The target is a nucleotide kinase.

Target sequence: MLFDDIEAIEVIARSMTREQFKGYCLGNILKYRLRAGKKSELAFLEKDMAKAGFYGELFEKHKDKCYA

Starting minibinder: SQAEQFRKLADAFSELADNHERYLKQNPNDKIAKERLKEYREIIKIFRALGNFAEKKENGDLDPEDIGFDEDYSDEDLEEAYEFFQELQEELRQ

In silico complex, binder last:
Amino acid sequence: MLFDDIEAIEVIARSMTREQFKGYCLGNILKYRLRAGKKSELAFLEKDMAKAGFYGELFEKHKDKCYA
Amino acid sequence: SQAEQFRKLADAFSELADNHERYLKQNPNDKIAKERLKEYREIIKIFRALGNFAEKKENGDLDPEDIGFDEDYSDEDLEEAYEFFQELQEELRQ
């Protein structure tokens, strides 16, 4: 139903305004950056760069699916 | 105001988290919904922290007692996140 796959992100986008979905993507990027600052920065920095790019791509792919 | 924007975001994700909590009571084995709920709770924490921090900057003084806020983030962390948020918003507008 609305459960088990990458399509869940599409459901999330469709349930949000574009500003809310931007906030979702930015919130996740900030989450990983704040966690990195409290742990091993070097190893986590590489993961954060990949995750930041991932959420940026998610926003671009799905932003037009938002209802407002 | 920037504080209002952050708090509106936190409130929106609080509603989504509530919906997921109700769903999970009826579907307790849905691991994807559990992970989404965890993500929403983390995002709520971040945006509420930023909202309180932004209000402190805008007013020059906050009453910490009134915030009822999670103490997981320092003021230095929040200032860095606030500035980074502005940069990311600019990048995503292109």

Every structure and outcome here is computed rather than measured.

## Variant 1: Y40F, Q94N

Y40F in the binder's second helix, with Q94N at its tail, is predicted to be advantageous and gives us a new running best. Position 40 sheds a hydroxyl but keeps its ring against target Y24. N94 meets target R18, where glutamine had no lasting partner. Either edit could be responsible.

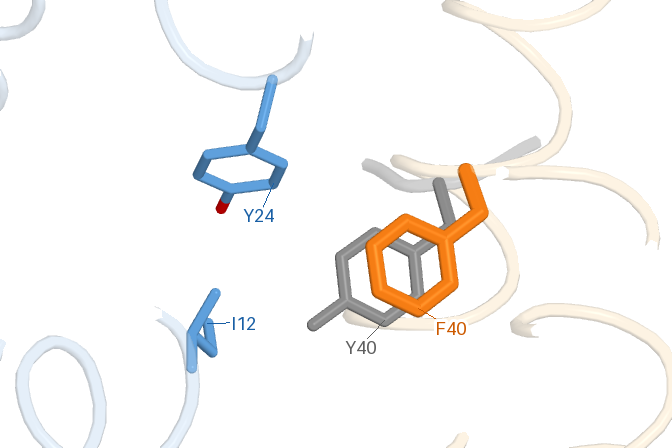
Y40F beside target I12 and Y24, with the old side chain gray, the new one orange and target residues blue. Dashes in these pictures mark polar contacts in a single prediction; the discussion ignores those that don't recur across predictions.

## Variant 2: A12E, N94Q

Pairing A12E with the reversal N94Q is predicted to be neutral, so the running best stands. In the first helix, position 12 only grazes target Q20 with either side chain. The tail lets go of target R18, which suggests that this contact is dispensable.

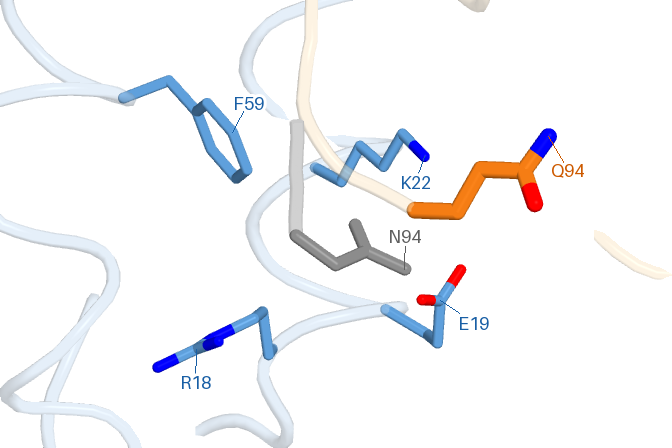
N94Q near target R18, E19 and K22.

## Variant 3: F13L, I43V, A81Y, N94L

Together, F13L, I43V, A81Y and N94L are predicted to be tolerated, and none is kept. Leucine covers target G23 and Y24 as phenylalanine did, while the shorter V43 stays on target G27 and trades Y24 for N28. Binder position 81 still meets target L34, and L94 finds no stable partner. Somewhat smaller hydrophobic residues apparently fit at 13 and 43.

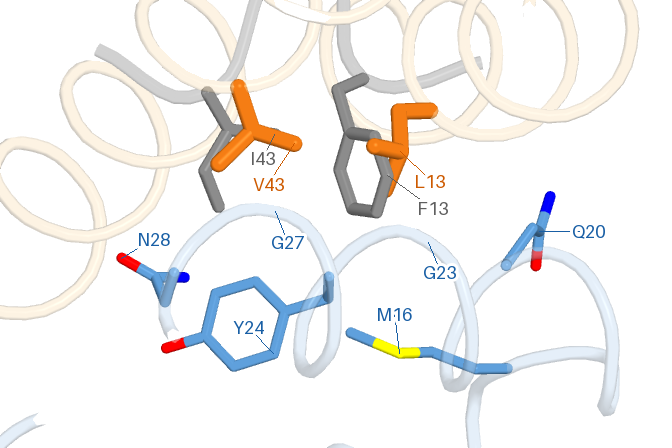
F13L and I43V facing target G23, Y24, G27 and N28.

## Variant 4: I43Y

On its own, I43Y is a large predicted loss and is discarded. The isoleucine, in the second helix, lies against target Y24 and G27. Glycine lets a neighbouring helix come very close, so there is probably no room for a tyrosine ring. That is an inference, since the variant cannot be placed reliably on the target.

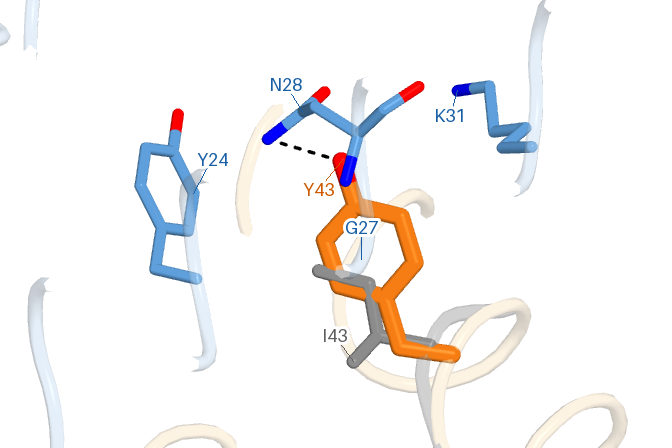
I43Y with target Y24, G27, N28 and K31.

## Variant 5: R36W, N94E

The variant carrying R36W and N94E ranks worse, and we leave it behind. In the running best, R36 rests on target I12 and N94 on target R18. The new binding arrangement is uncertain, so we cannot tell whether the bulky tryptophan or the acidic tail is the trouble.

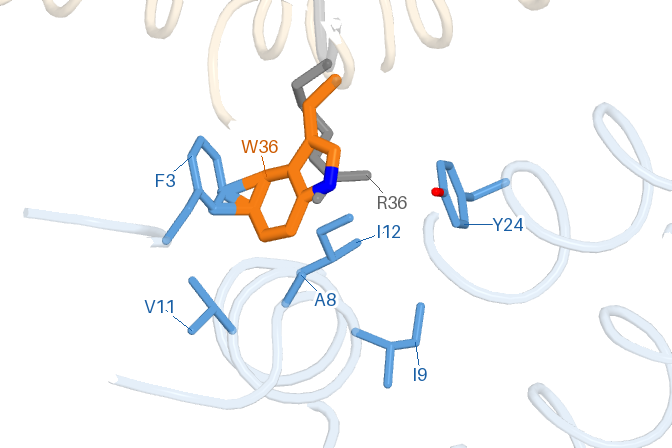
R36W among target A8, I9, I12 and Y24.

## Variant 6: D77T, L92K

D77T with L92K is predicted to be deleterious, and neither is kept. Binder D77, in the third helix, forms a salt bridge with target K38, while L92 in the tail lies on target L26 and F59. One edit removes a charge partner and the other brings charge to a greasy patch. Either might hurt, but there is no dependable model of the new contacts.

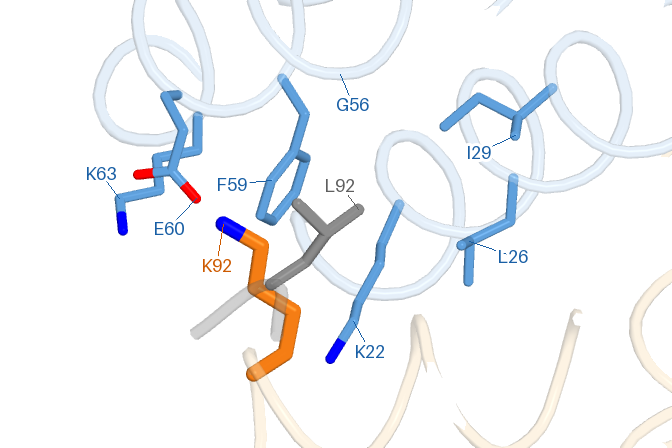
L92K, laid onto the earlier design's pose, near target K22, L26 and F59.

## Variant 7: I32V, E35D, E42M, L92V

Combining I32V, E35D, E42M and L92V makes a far poorer predicted binder, so the running best is unchanged. Beforehand, binder I32 has no regular partner, E35 touches target L2, and E42 pairs with target K31. Methionine cannot keep that salt bridge, and valine at 92 may fall short of target L26 and F59. With the variant's placement unresolved, these remain possibilities.

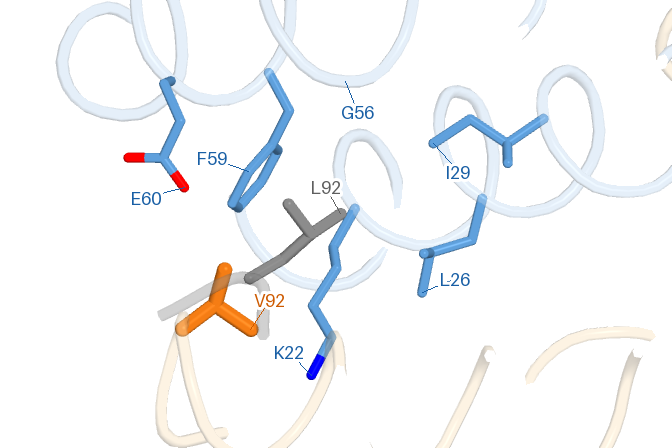
L92V near target L26, I29 and F59.

## Variant 8: F13Y, E39L, I43V, E80Q

The set F13Y, E39L, I43V and E80Q is predicted to be severely damaging and is dropped. It yields no trustworthy complex, so we reason from the old contacts. Leucine cannot make binder E39's hydrogen bonds to target Y24 and Y55. Tyrosine adds a hydroxyl where F13 lies close on target G23 and Y24, and glutamine removes the charge that paired with target R33. I43V was tolerated in other company, making it a less likely culprit.

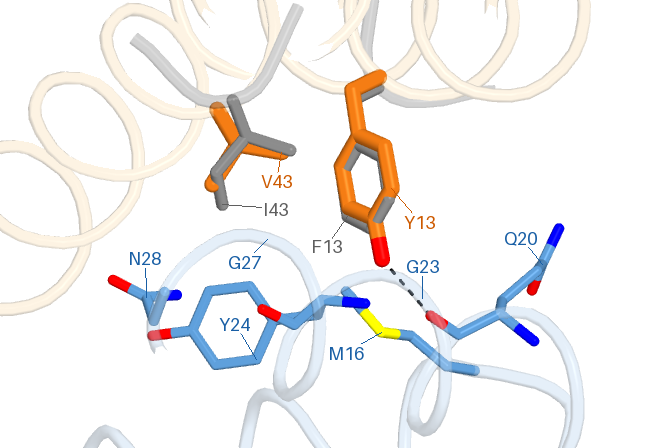
F13Y and I43V opposite target G23, Y24 and G27.

## Variant 9: R36F

The single edit R36F is predicted to be beneficial and joins the running best. From the second helix, arginine reached target I12. Phenylalanine keeps that contact and spreads across target A8, I9 and Y24, and binder F40 now touches I12 too. A flat, uncharged ring seems well matched to this largely nonpolar patch. The earlier tryptophan may have been too big, though it came with a second edit.

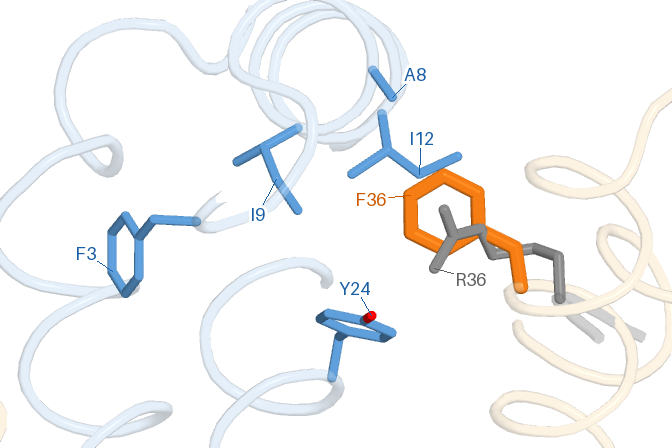
R36F among target A8, I9, I12 and Y24.

## Variant 10: R93M

R93M, in the tail, ranks worse and is set aside. Arginine had a hydrogen bond to target K63 involving the backbone, whereas methionine merely brushes target K22. Binder Q89 and L92 also lose their backbone hydrogen bonds with K22. The edit appears to unsettle the way this whole stretch lies on the target.

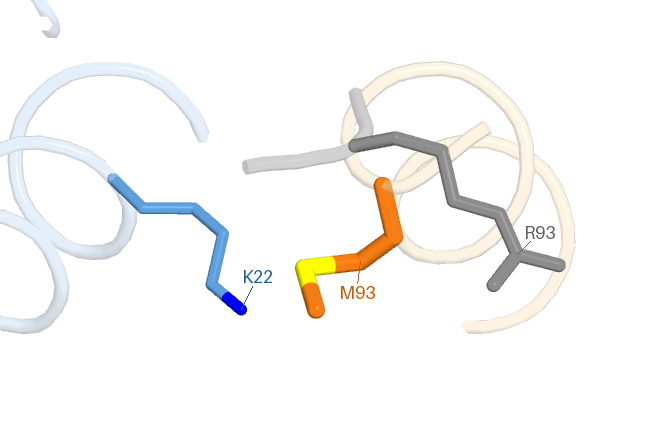
R93M beside target K22.

## Variant 11: E39Q, F84L

E39Q and F84L bring a predicted gain, and both are carried forward. Glutamine preserves the hydrogen bonds to target Y24 and Y55 and also touches target L2. In the third helix, leucine stays on target L30 and R33 but gives up I29, while binder E80 settles against target L34. The smaller residue may let that helix sit more comfortably, but this variant cannot separate the two edits.

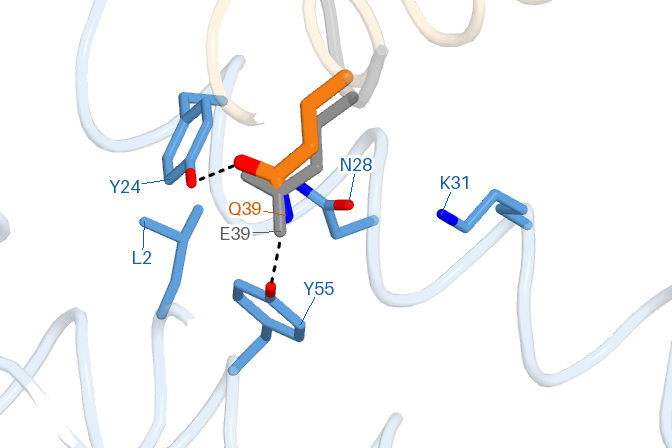
E39Q with target L2, Y24 and Y55.

## Variant 12: L9Y, F13M, L16H, Q89S

With L9Y, F13M, L16H and Q89S, the design ranks better and becomes the running best. Most of the change is in the first helix. Where L9 hardly reached target E19 and G23, tyrosine lies against both and hydrogen-bonds to E19. The flexible M13 leaves target G23 and picks up M16, retaining Q20 and Y24. Binder H16 adds target S15 to its contact with target M16, and S89 keeps the backbone hydrogen bond with target K22. Fuller coverage by the first helix is a plausible explanation, though no single edit can claim it.

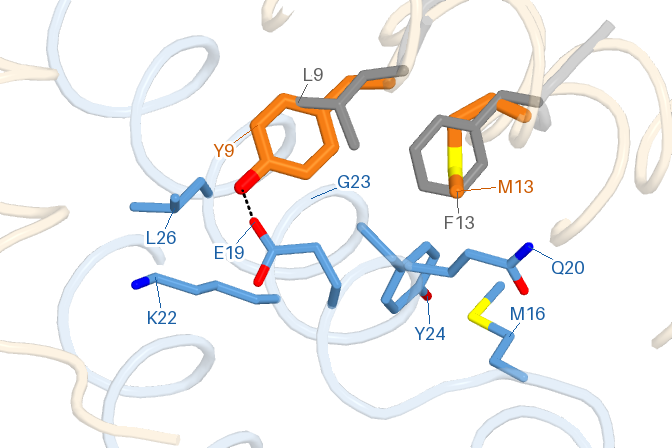
F13M and L9Y facing target M16, E19, Q20, G23 and Y24.

## Variant 13: F40E, L84D

Introducing two acids, F40E and L84D, is predicted to be damaging, so we keep the running best. Position 40 loses its hold on target M16 and Y24. D84 gains a salt bridge with target R33 but no longer covers L30, and binder F36 slips off target A8 and I9. The new charge pair apparently cannot repay the lost hydrophobic packing.

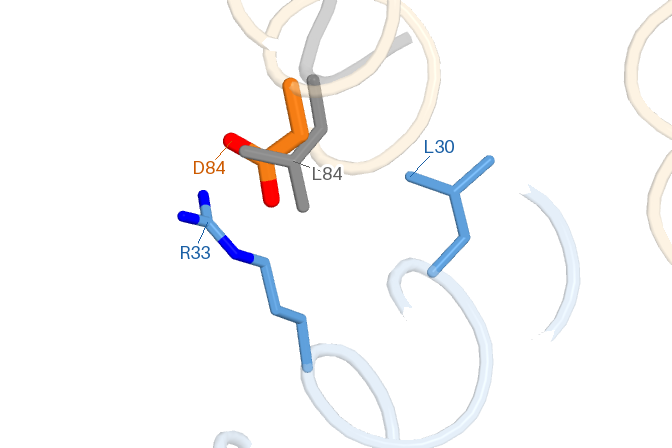
L84D beside target L30 and R33.

## Variant 14: D72N, L92M

D72N plus L92M ranks about level with the running best and is not adopted. Loop position 72 has no persistent target contact either way. Methionine retains leucine's contacts with target K22, L26 and F59 and extends to I29. The extra contact brings no predicted benefit, perhaps because leucine already covers what matters.

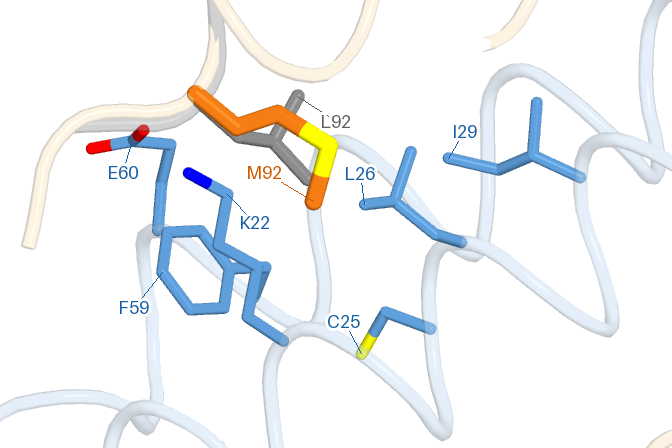
L92M among target K22, L26, I29 and F59.

## Variant 15: Q39E

The reversal Q39E is predicted to be neutral, and glutamine stays. Acid and amide both lie on target Y24 and hydrogen-bond to it and to target Y55, so charge seems to matter little here. This points to F84L as the likelier source of the gain in variant 11, although the surrounding design has since changed.

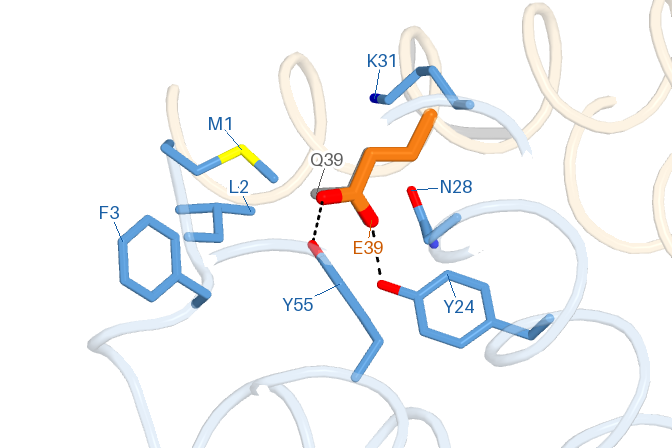
Q39E with target Y24, K31 and Y55.

## Variant 16: D77L, E80Q

D77L and E80Q, both in the third helix, produce a large predicted loss and are not kept. Leucine still touches target K38 but cannot form aspartate's salt bridge, and Q80 comes away from target L34. Farther off, binder M13 loses target M16 and binder F47 loses target L30. Removing two acids near the target's basic R33 and K38 probably costs electrostatic attraction, though neither edit is tested alone.

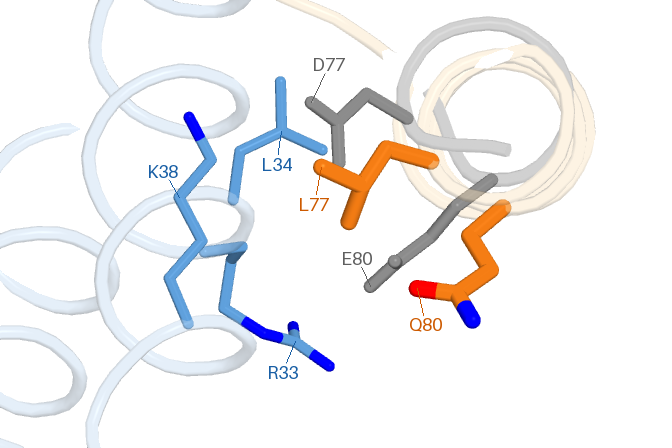
D77L and E80Q near target R33, L34 and K38.

## What this target wants

The overall best is variant 12, a far better predicted binder than the start, with a confidently modelled interface. It carries L9Y, F13M, L16H, R36F, E39Q, Y40F, F84L, Q89S and Q94N.

Final sequence: SQAEQFRKYADAMSEHADNHERYLKQNPNDKIAKEFLKQFREIIKIFRALGNFAEKKENGDLDPEDIGFDEDYSDEDLEEAYELFQELSEELRN

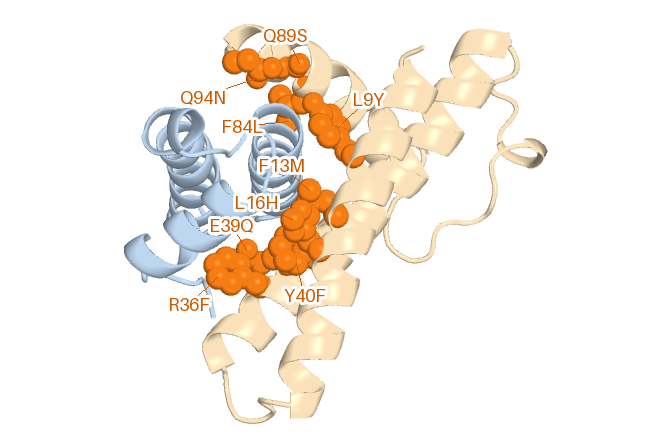
The whole final complex, with the target pale blue, the binder pale orange and side chains that differ from the start as orange spheres.

The predictions favor a closely fitted hydrophobic centre on the binder's second helix. The clearest evidence is for phenylalanine at 36, against target A8, I9, I12 and Y24, and for a compact aliphatic residue at 43, over target G27. Binder F40 and L84 extend that surface onto target M16, Y24 and L30, and leucine or methionine at 92 suits target L26 and F59.

Around this centre, they favor matched polar groups: glutamine or glutamate at 39 for target Y24 and Y55, and arginine at 93 in the tail. Grouped edits also support Y9, M13 and H16 along target S15 to Y24, and acids at 42, 77 and 80 near target K31, K38 and R33.

They disfavor tyrosine at 43 and methionine at 93. On the less direct evidence of combined edits, they also argue against putting charge at 40, 84 or 92 and against stripping the acids from the third helix. Added contacts alone do not ensure a predicted gain, and the designs that rank best keep both the hydrophobic packing and the charge pairs at its edge.